# Reading a Helical Minibinder Against a Gordonia CHAP Domain

The target was a CHAP domain-containing protein from Gordonia, or possibly one domain of it. CHAP domains are best known as enzymes that cut peptide bonds, often in bacterial cell walls. The binder was a 78-residue minibinder whose contacts came from its first and third helices.

All the structures and binding outcomes described here were computed, not measured in a laboratory.

Target sequence: MQRARVVDVVREQYEHNPAGTTYSQGVTEPRCADFVSWTMREAGVPLRNPNSGSWRIPGVATLTDHLRDVGRLRPATYRPTPGDIVLYDKPSPMGQHTNVVVAVAGDEITTVGGNERDGVTLRTYRQGSDPGIIGYGVLVD

Starting binder sequence: MSEELKAKIKRLKRLVGRGIMGGDLEAAEEAKALLEEFEREGNFNPRLEEILKAVRRFMRAYRAERRRRRRRRRRRRR

A model of the two together, with the target as the first chain:
């Protein structure tokens, strides 16, 4: 299952917490969208950057607009499943950000993302508690 | 950071991965126990607190789902 592969890739990164340059092709300015892009490529379902044609979409705004343009962005009221991504903007405490949904339990969503506080980190929150969630990217079926 | 503490954190991350991302209740129980040990030892911070919250939420949801499945099986056997 493609969703299980996405979660397995994320789990390995969480467990090892490698340097952020792993996701940015060696560039020392790692971004959370690099983590998402890299994860999808490793899971065998690479993104396609509309500007460069590359698998790497390093900007959250570019990623959000791309997902909207290709019909893969779901509203904030959508109930995500593991393997989906979350897109954040102000006024979220995350700011402009993206990470991967790895577990859903009742109303609780657990995410793992890169460039979060201390690298690759895990967070759990109640769906609907963050008014800055733009929506969810459904990157695989 | 001591080598012992580094090893415990590495073990914690593997247990959390198996427990939450892999759906393994036993691994989640072990992660919870280790996090509570960190708390007792004074090696606890907001990030570990977030992980403990996540583990507790997973365990609560998993147990609730198992209770629902048990009730459905009893009804079908009647």
């Amino acid at each position: 299952m493609q969703r299980a592969r996405v979660v397995d890739v994320v789990r390995e990164q969480y467990e090892h917490n490698p340097a952020g340059t792993t996701y940015s092709q060696g560039v020392t300015e790692p971004r959370c969208a690099d983590f998402v892009s890299w994860t999808m490529r490793e899971a065998g379902v690479p993104l396609r950057n509309p500007n460069s044609g590359s698998w790497r979409i390093p900007g959250v705004a570019t990623l959000t607009d791309h997902l909207r343009d290709v019909g893969r962005l779901r509203p904030a009221t959508y109930r995500p499943t593991p393997g989906d991504i979350v897109l954040y903007d102000k006024p979220s405490p995350m700011g402009q950000h993206t990470n991967v949904v790895v577990a859903v339990a009742g109303d609780e969503i657990t995410t793992v993302g890169g460039n979060e506080r201390d690298g690759v980190t895990l967070r759990t929150y109640r769906q609907g508690s963050d008014p800055g969630i733009i929506g969810y990217g459904v990157l695989v079926d | 950071m001591s080598e012992e503490l580094k090893a415990k954190i590495k073990r914690l991350k593997r247990l959390v991965g198996r427990g939450i991302m892999g759906g393994d209740l036993e691994a989640a129980e072990e992660a919870k126990a280790l996090l509570e040990e960190f708390e007792r030892e004074g090696n606890f911070n907001p990030r570990l607190e977030e992980i403990l919250k996540a583990v507790r939420r997973f365990m609560r949801a998993y147990r609730a789902e198992r209770r629902r499945r048990r009730r459905r099986r009893r009804r079908r056997r009647r």

The site on the target combined two kinds of surface. One was a helix presenting Val7, Arg11, Tyr14 and Glu15. The other was a group of strands, where small or greasy residues such as Val102, Ala103, Ala105 and Val112 lay near polar and charged ones such as Glu108, Thr110, Asp118, Arg123 and Thr124.

In the starting model, binder helix 1 placed Lys13, Val16, Ile20 and Met21 against this surface, and three of them touched target Tyr14. Binder helix 3 ran over the strands: Arg47 paired with target Asp118, Arg57 paired with target Glu108, and Ala54 and Ala61 sat against target Thr124 and Ala105 respectively.

Each mutant was compared with the template, meaning the best-ranked design up to that point.

## 1. Ala61Leu

The first mutant carried the replacement Ala61Leu on binder helix 3. It ranked worse than the template, so the starting design was kept.

Ala61 rested against target Ala105, and Leu61 touched the same residue, so the larger side chain brought no new partner. A likely reason for the decline is size: leucine's extra bulk may have been hard to fit where alanine had sat.

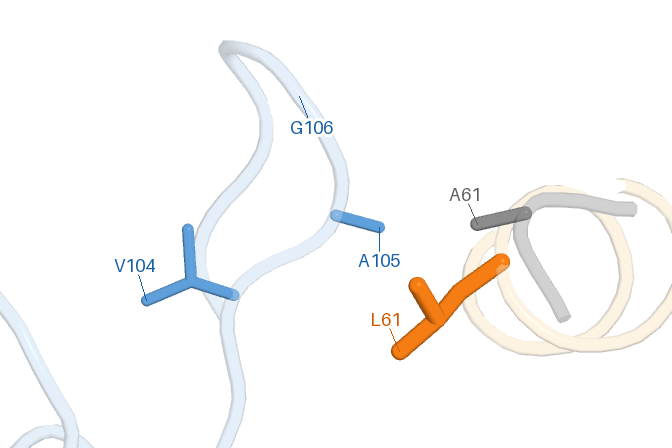
Close-up of Ala61Leu, with the old side chain in gray, the new one in orange and target residues Val104, Ala105 and Gly106 in blue. In every panel, a dashed line is a polar contact in that particular model; some don't hold up in repeat predictions, and the text doesn't count them.

## 2. Glu50Gln

Next came Glu50Gln, also on binder helix 3. The modelled interaction was about as strong as before, and the template did not change.

Glu50 had no lasting contact with the target in this model, and Gln50 only grazed target Leu122 and Arg123. The replacement removed a negative charge, but since that charge was not engaged in the template, little was probably lost.

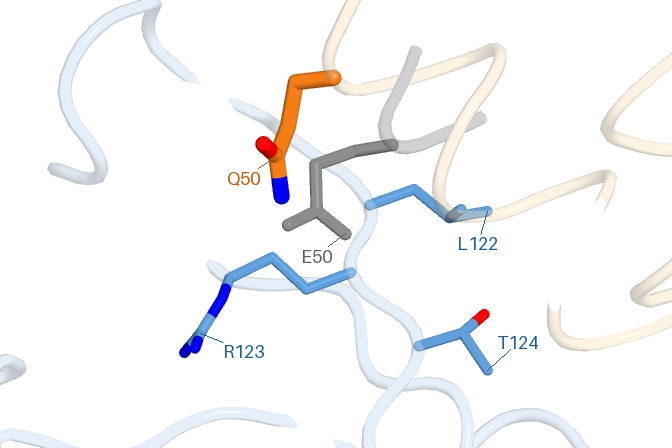
Close-up of Glu50Gln near target residues Leu122, Arg123 and Thr124.

## 3. Ala61Lys

This mutant returned to position 61 with a long, charged side chain, Ala61Lys. It underperformed the template in silico and was set aside.

On paper the contacts grew. Lys61 still lay against target Ala105, reached target Glu108 as well, and formed a salt bridge with target Asp107. Even so, the added charge pair did not bring a better prediction. Like leucine, lysine is much larger than alanine, so crowding is a plausible cause, though the contacts do not prove it.

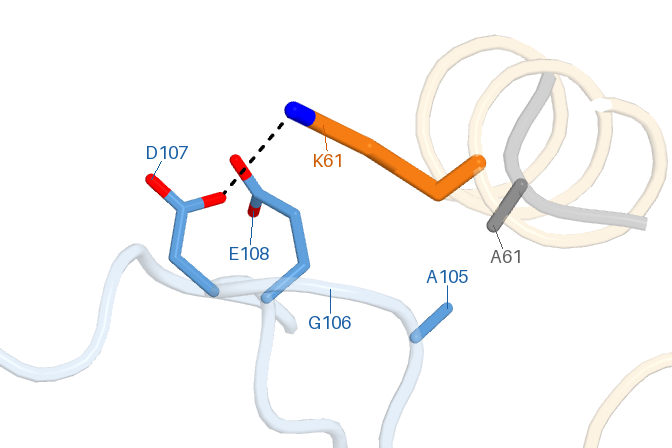
Close-up of Ala61Lys near target residues Ala105, Gly106, Asp107 and Glu108.

## 4. Met21Leu

On binder helix 1, Met21Leu exchanged one greasy side chain for another. It was predicted to impair binding severely, and the template stayed in place.

Met21 touched target Arg11, Tyr14, Val102 and Val112, and so met both the target's helix and its strands. With Leu21, the model gave no binding arrangement that could be trusted, so no new contacts can be read. Leucine is also hydrophobic, so greasiness alone was evidently not enough; methionine's longer, unbranched side chain may have suited this spot better.

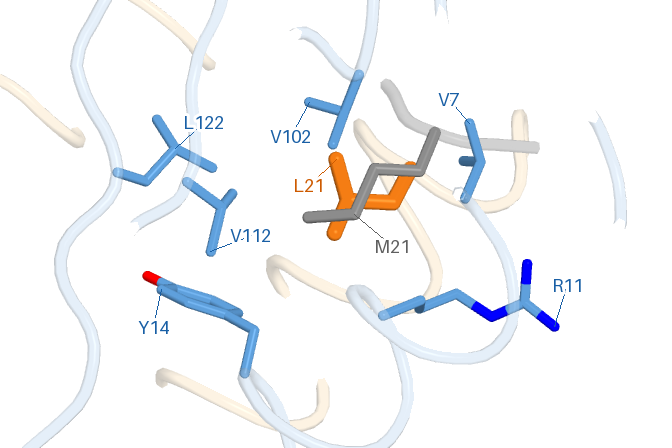
Close-up of Met21Leu near target residues Val7, Arg11, Tyr14, Val102, Val112 and Leu122.

## 5. Ala54Ser

Ala54Ser, on binder helix 3, added a single hydroxyl group. The mutant far outperformed the template in silico and became the new template.

Ala54 had rested against target Thr124 alone. Ser54 touched both Arg123 and Thr124 of the target, and its side chain hydrogen-bonded to the backbone of Thr124. The binder's own backbone at position 54 also formed a hydrogen bond to Thr124, and binder Glu50 now lay against target Arg123. Serine probably helped by staying small while offering a polar group that alanine lacks.

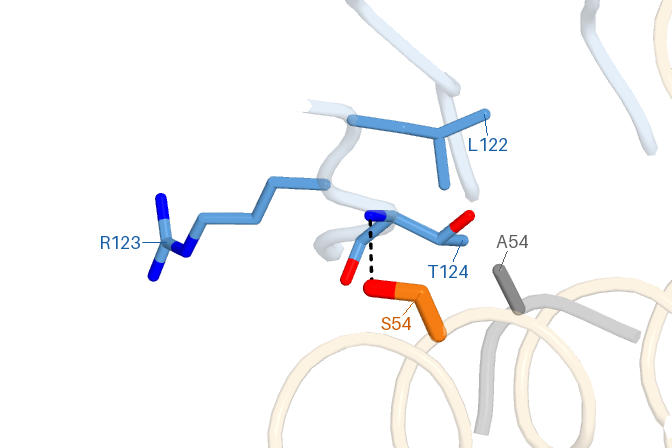
Close-up of Ala54Ser near target residues Leu122, Arg123 and Thr124.

## 6. Arg47Met

With Ser54 in the template, the next mutant carried Arg47Met on binder helix 3. Its predicted affinity was essentially unchanged, and it was not carried forward.

Arg47 had touched target Asp118 and formed a salt bridge with it. Met47 cannot make that charge pair, and it had no lasting contact with the target at all. Losing the salt bridge at no visible cost suggests that it contributed little to the predicted binding.

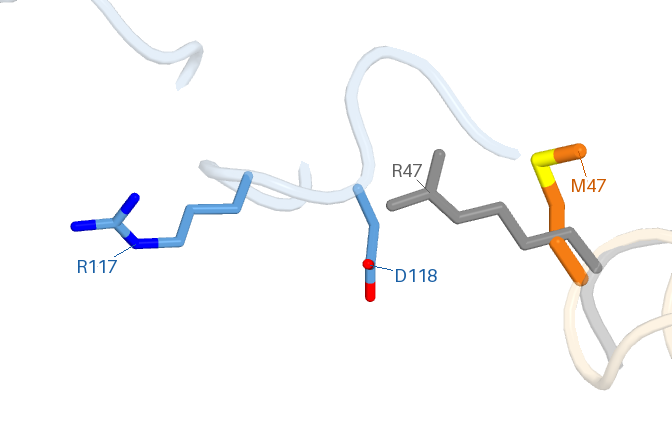
Close-up of Arg47Met near target residues Arg117 and Asp118.

## 7. Arg47Ser

Arg47Ser tested a short polar side chain at the same position. It ranked level with the template, which was retained.

The salt bridge to target Asp118 disappeared again, this time replaced by a hydrogen bond from Ser47 to the same aspartate. The likely reading is that this edge of the interface does not depend on a large charged side chain.

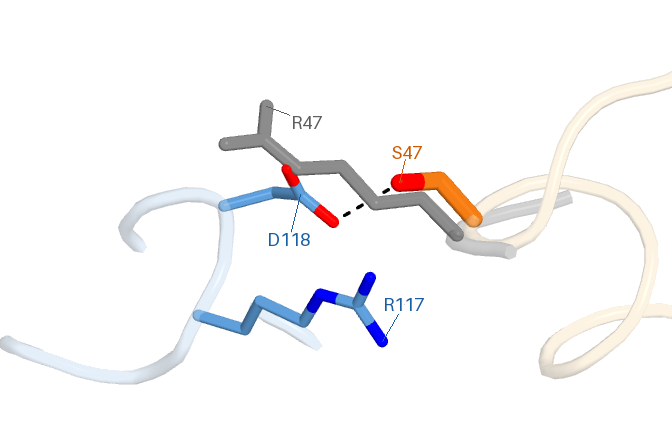
Close-up of Arg47Ser near target residues Arg117 and Asp118.

## 8. Lys13Leu

Lys13Leu replaced a charged residue with a greasy one on binder helix 1. The modelled interaction neither strengthened nor weakened noticeably, so the template stood.

Lys13 lay against target Tyr14. Leu13 kept that contact and added target Asn17. Elsewhere, binder Arg47 gained hydrogen bonds to Asn17 and to the backbone of Val120 on the target, while binder Arg57 lost its packing against target Glu108. The contact with Tyr14 survived without the charge, which may be why the exchange was tolerated.

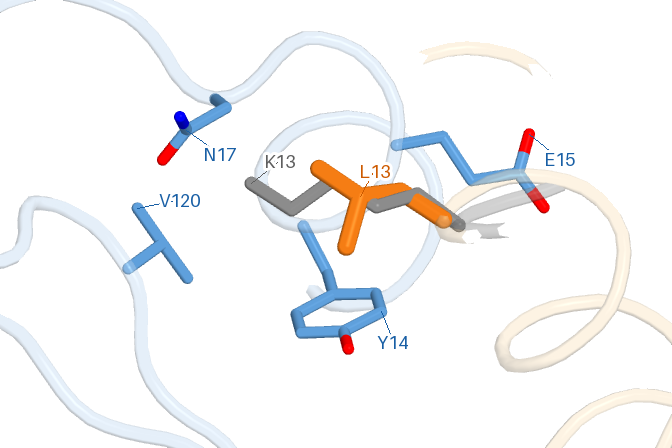
Close-up of Lys13Leu near target residues Tyr14, Glu15, Asn17 and Val120.

## 9. Met21Glu

Met21Glu put a negative charge at the position examined earlier with leucine. The mutant ranked far worse, and the template was unchanged.

In the current template, Met21 touched target Val7, Arg11, Tyr14, Val102 and Val112. No reliable arrangement emerged for Glu21. Target Arg11 was nearby as a possible charge partner, but three valines also lined the spot, and a charged group is probably costly to bury among them.

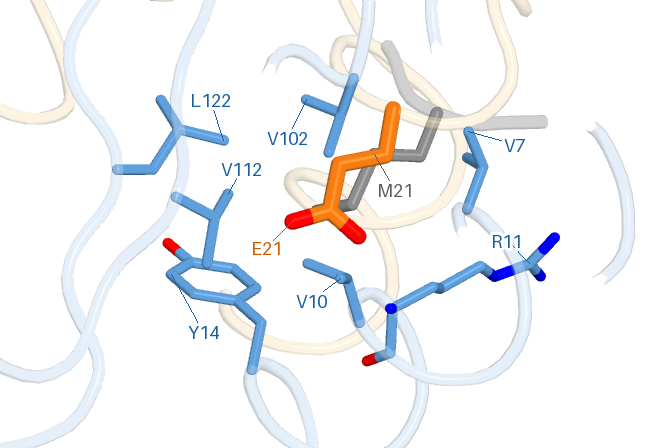
Close-up of Met21Glu, with the variant laid onto the earlier design's pose, near target residues Val7, Val10, Arg11, Tyr14, Val102, Val112 and Leu122.

## 10. Arg71Ala

Arg71Ala removed a large positive side chain from the arginine-rich end of binder helix 3. Predicted binding was about the same, and the template was kept.

Neither Arg71 nor Ala71 had a lasting contact with the target. The simplest reading is that this residue lay outside the interface, so trimming it changed little there.

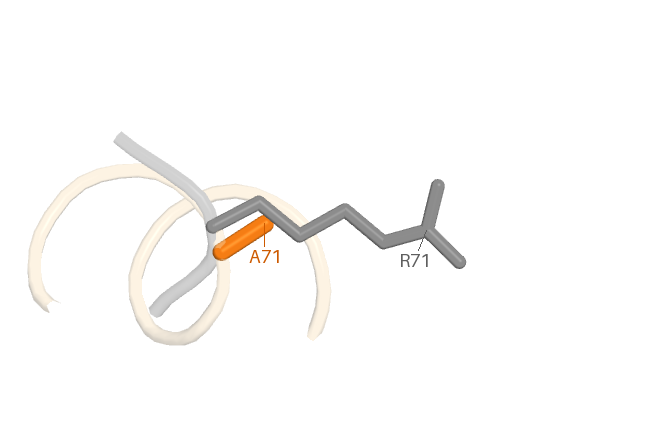
Close-up of Arg71Ala, where no target residue is close enough to be drawn.

## 11. Arg18Met

On binder helix 1, Arg18Met exchanged a charged side chain for a flexible greasy one. This mutant matched the template in the ranking and did not replace it.

Arg18 made only light contact with target Arg11 and Glu15, and Met18 did the same. With so little contact before or after, the charge probably had little influence.

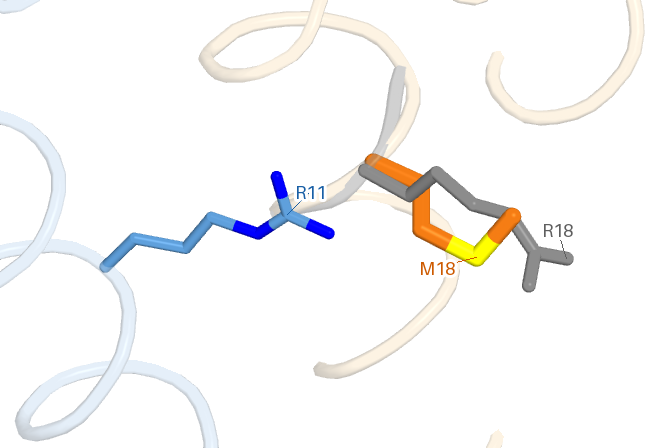
Close-up of Arg18Met near target residue Arg11.

## 12. Arg57Asn

Arg57Asn shortened a charged residue on binder helix 3. It was expected to reduce affinity greatly, and the template was not altered.

Arg57 had lain against target Glu108 and Thr124 and formed a salt bridge with Glu108. Asn57 still touched Glu108 and hydrogen-bonded to it, but the salt bridge and the contact with Thr124 were gone. Neighbors shifted too: binder Glu50 and Ser54 lost their packing against target Arg123, and the backbone hydrogen bond at Ser54 gave way to one from its side chain to Thr124. Asparagine is shorter and uncharged, so it probably could not replace arginine's combined reach and charge.

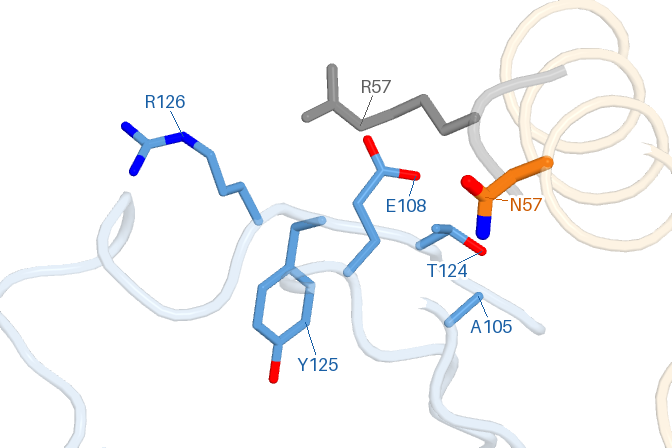
Close-up of Arg57Asn near target residues Ala105, Glu108, Thr124, Tyr125 and Arg126.

## 13. Phe58Trp

Phe58Trp enlarged an aromatic side chain on binder helix 3. It was predicted to improve binding, a plain gain, and it joined Ser54 in the new template.

Phe58 had packed against target Ala103 and Ala105. Trp58 touched those two only lightly, along with Thr110 and Thr124, and binder Met21 lost its contact with target Val112. Tryptophan's larger ring system may have helped by reaching more residues, but such light contacts do not fully explain the improvement.

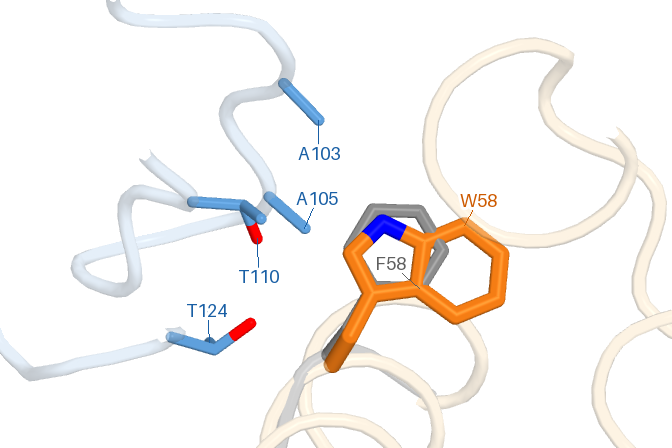
Close-up of Phe58Trp near target residues Ala103, Ala105, Thr110 and Thr124.

## 14. Ile20Met

Ile20Met changed the shape of a greasy residue on binder helix 1. The mutant ranked worse, leaving the template with Ile20.

Ile20 rested against target Thr110. Met20 left that residue and lay against target Leu122 instead. Both side chains are hydrophobic, so the difference probably lies in shape, with the compact, branched isoleucine suiting this place better than the longer methionine.

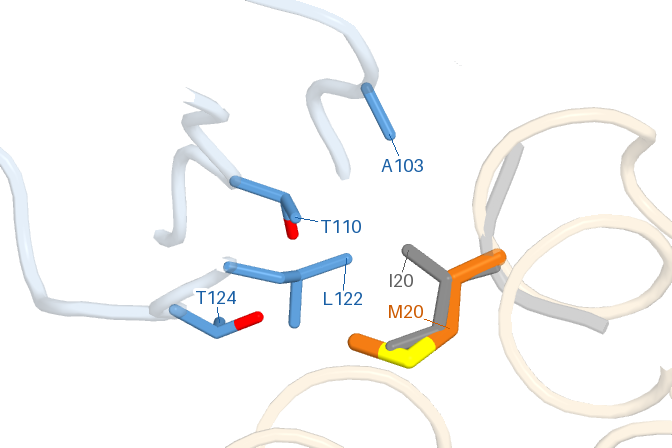
Close-up of Ile20Met near target residues Ala103, Thr110, Leu122 and Thr124.

## 15. Ser54Asn

Ser54Asn put a larger polar side chain where serine now sat. The modelled interaction became far weaker, and the template kept Ser54.

Asn54 hydrogen-bonded to the backbone of target Leu122 and Thr124 and touched Leu122 and Arg123. However, packing against Thr124 was lost, as was the hydrogen bond made by the binder's backbone. Binder Val16 also lost target Leu122, and Glu50 lost Arg123, while Met21 regained Val112. Asparagine is polar like serine but bulkier, so its size may have disturbed the fit to the strand.

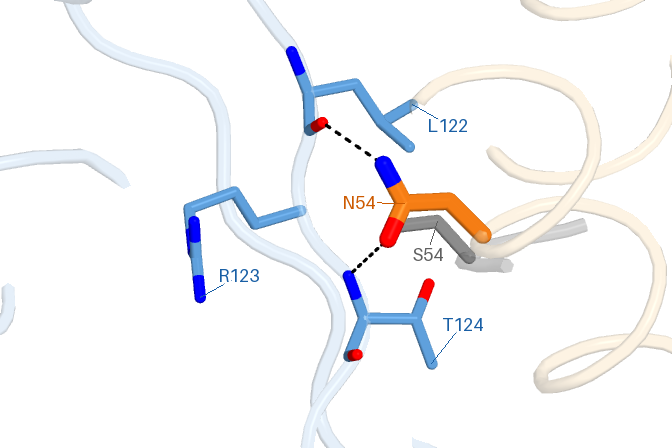
Close-up of Ser54Asn near target residues Leu122, Arg123 and Thr124.

## 16. Arg47His

Arg47His placed an aromatic ring at position 47. Its predicted binding was on par with the template, which was left as it was.

Arg47 packed against target Asp118, whereas His47 merely brushed it. Binder Met21 regained its contact with target Val112. As with methionine and serine here, changing the contact with Asp118 had little predicted effect, probably because this position carries little of the binding.

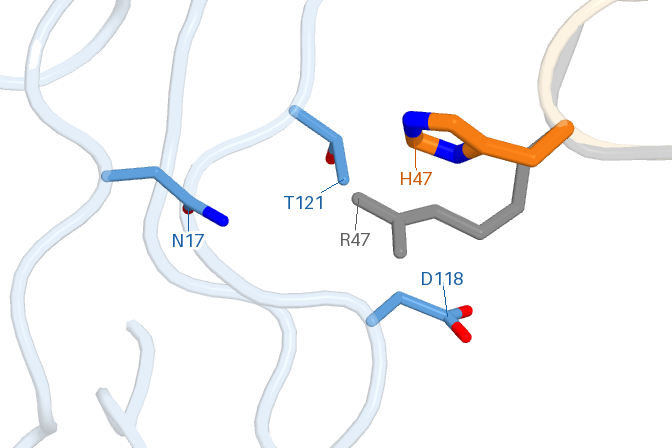
Close-up of Arg47His near target residues Asn17, Asp118 and Thr121.

## The final design

The best design overall was the starting binder with Ala54Ser + Phe58Trp, and it ranked far better than the start.

Final binder sequence: MSEELKAKIKRLKRLVGRGIMGGDLEAAEEAKALLEEFEREGNFNPRLEEILKSVRRWMRAYRAERRRRRRRRRRRRR

Its interface was modelled with confidence. Ser54 kept its hydrogen bonds to target Thr124, Arg57 kept its salt bridge with target Glu108, and Glu50 now formed a salt bridge with target Arg123. On helix 1, Met21 still touched target Arg11, Tyr14 and Val102.

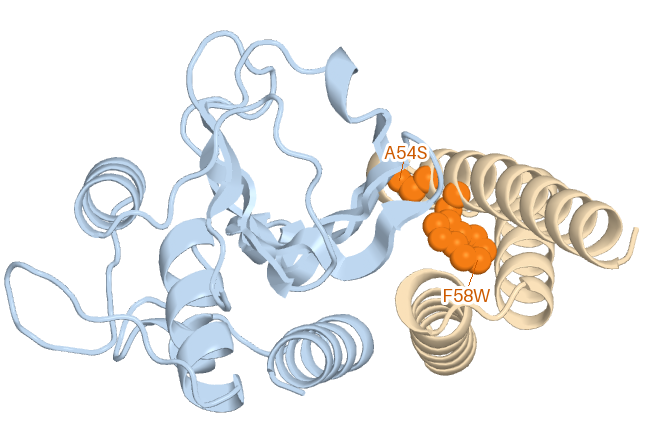
The whole final complex, with the target in pale blue, the binder in pale orange and the side chains that differ from the start as orange spheres.

## What this target wants from a binder

The predictions favored a binder that fits closely against the target's strands and also reaches its helix.

On binder helix 3, position 54 favored a small polar residue beside target Thr124: serine far outranked alanine, and the bulkier asparagine fared far worse than serine. Position 57 favored arginine, long and positive, facing target Glu108; asparagine's hydrogen bond was a poor substitute. Position 58 favored a broad aromatic residue, tryptophan over phenylalanine, although the contacts leave the reason uncertain. Position 61 favored small alanine over leucine or lysine, even though lysine added a salt bridge.

On binder helix 1, position 21 favored methionine among the target's valines, Arg11 and Tyr14. Leucine and glutamate both fared far worse, so neither a branched greasy side chain nor a negative charge looks advisable there. Position 20 favored isoleucine over methionine.

Positions 13, 18, 47, 50 and 71 tolerated the replacements tried, which makes them reasonable places to adjust other properties. Glu50 deserves some caution, because it was tested before Ser54 was present and only later engaged target Arg123.

The broader lesson is to avoid bulk at positions 54 and 61, to avoid negative charge among the target's valines, and not to count all contacts as equal. In these predictions, replacing a salt-bridging arginine mattered greatly at position 57 and hardly at all at position 47.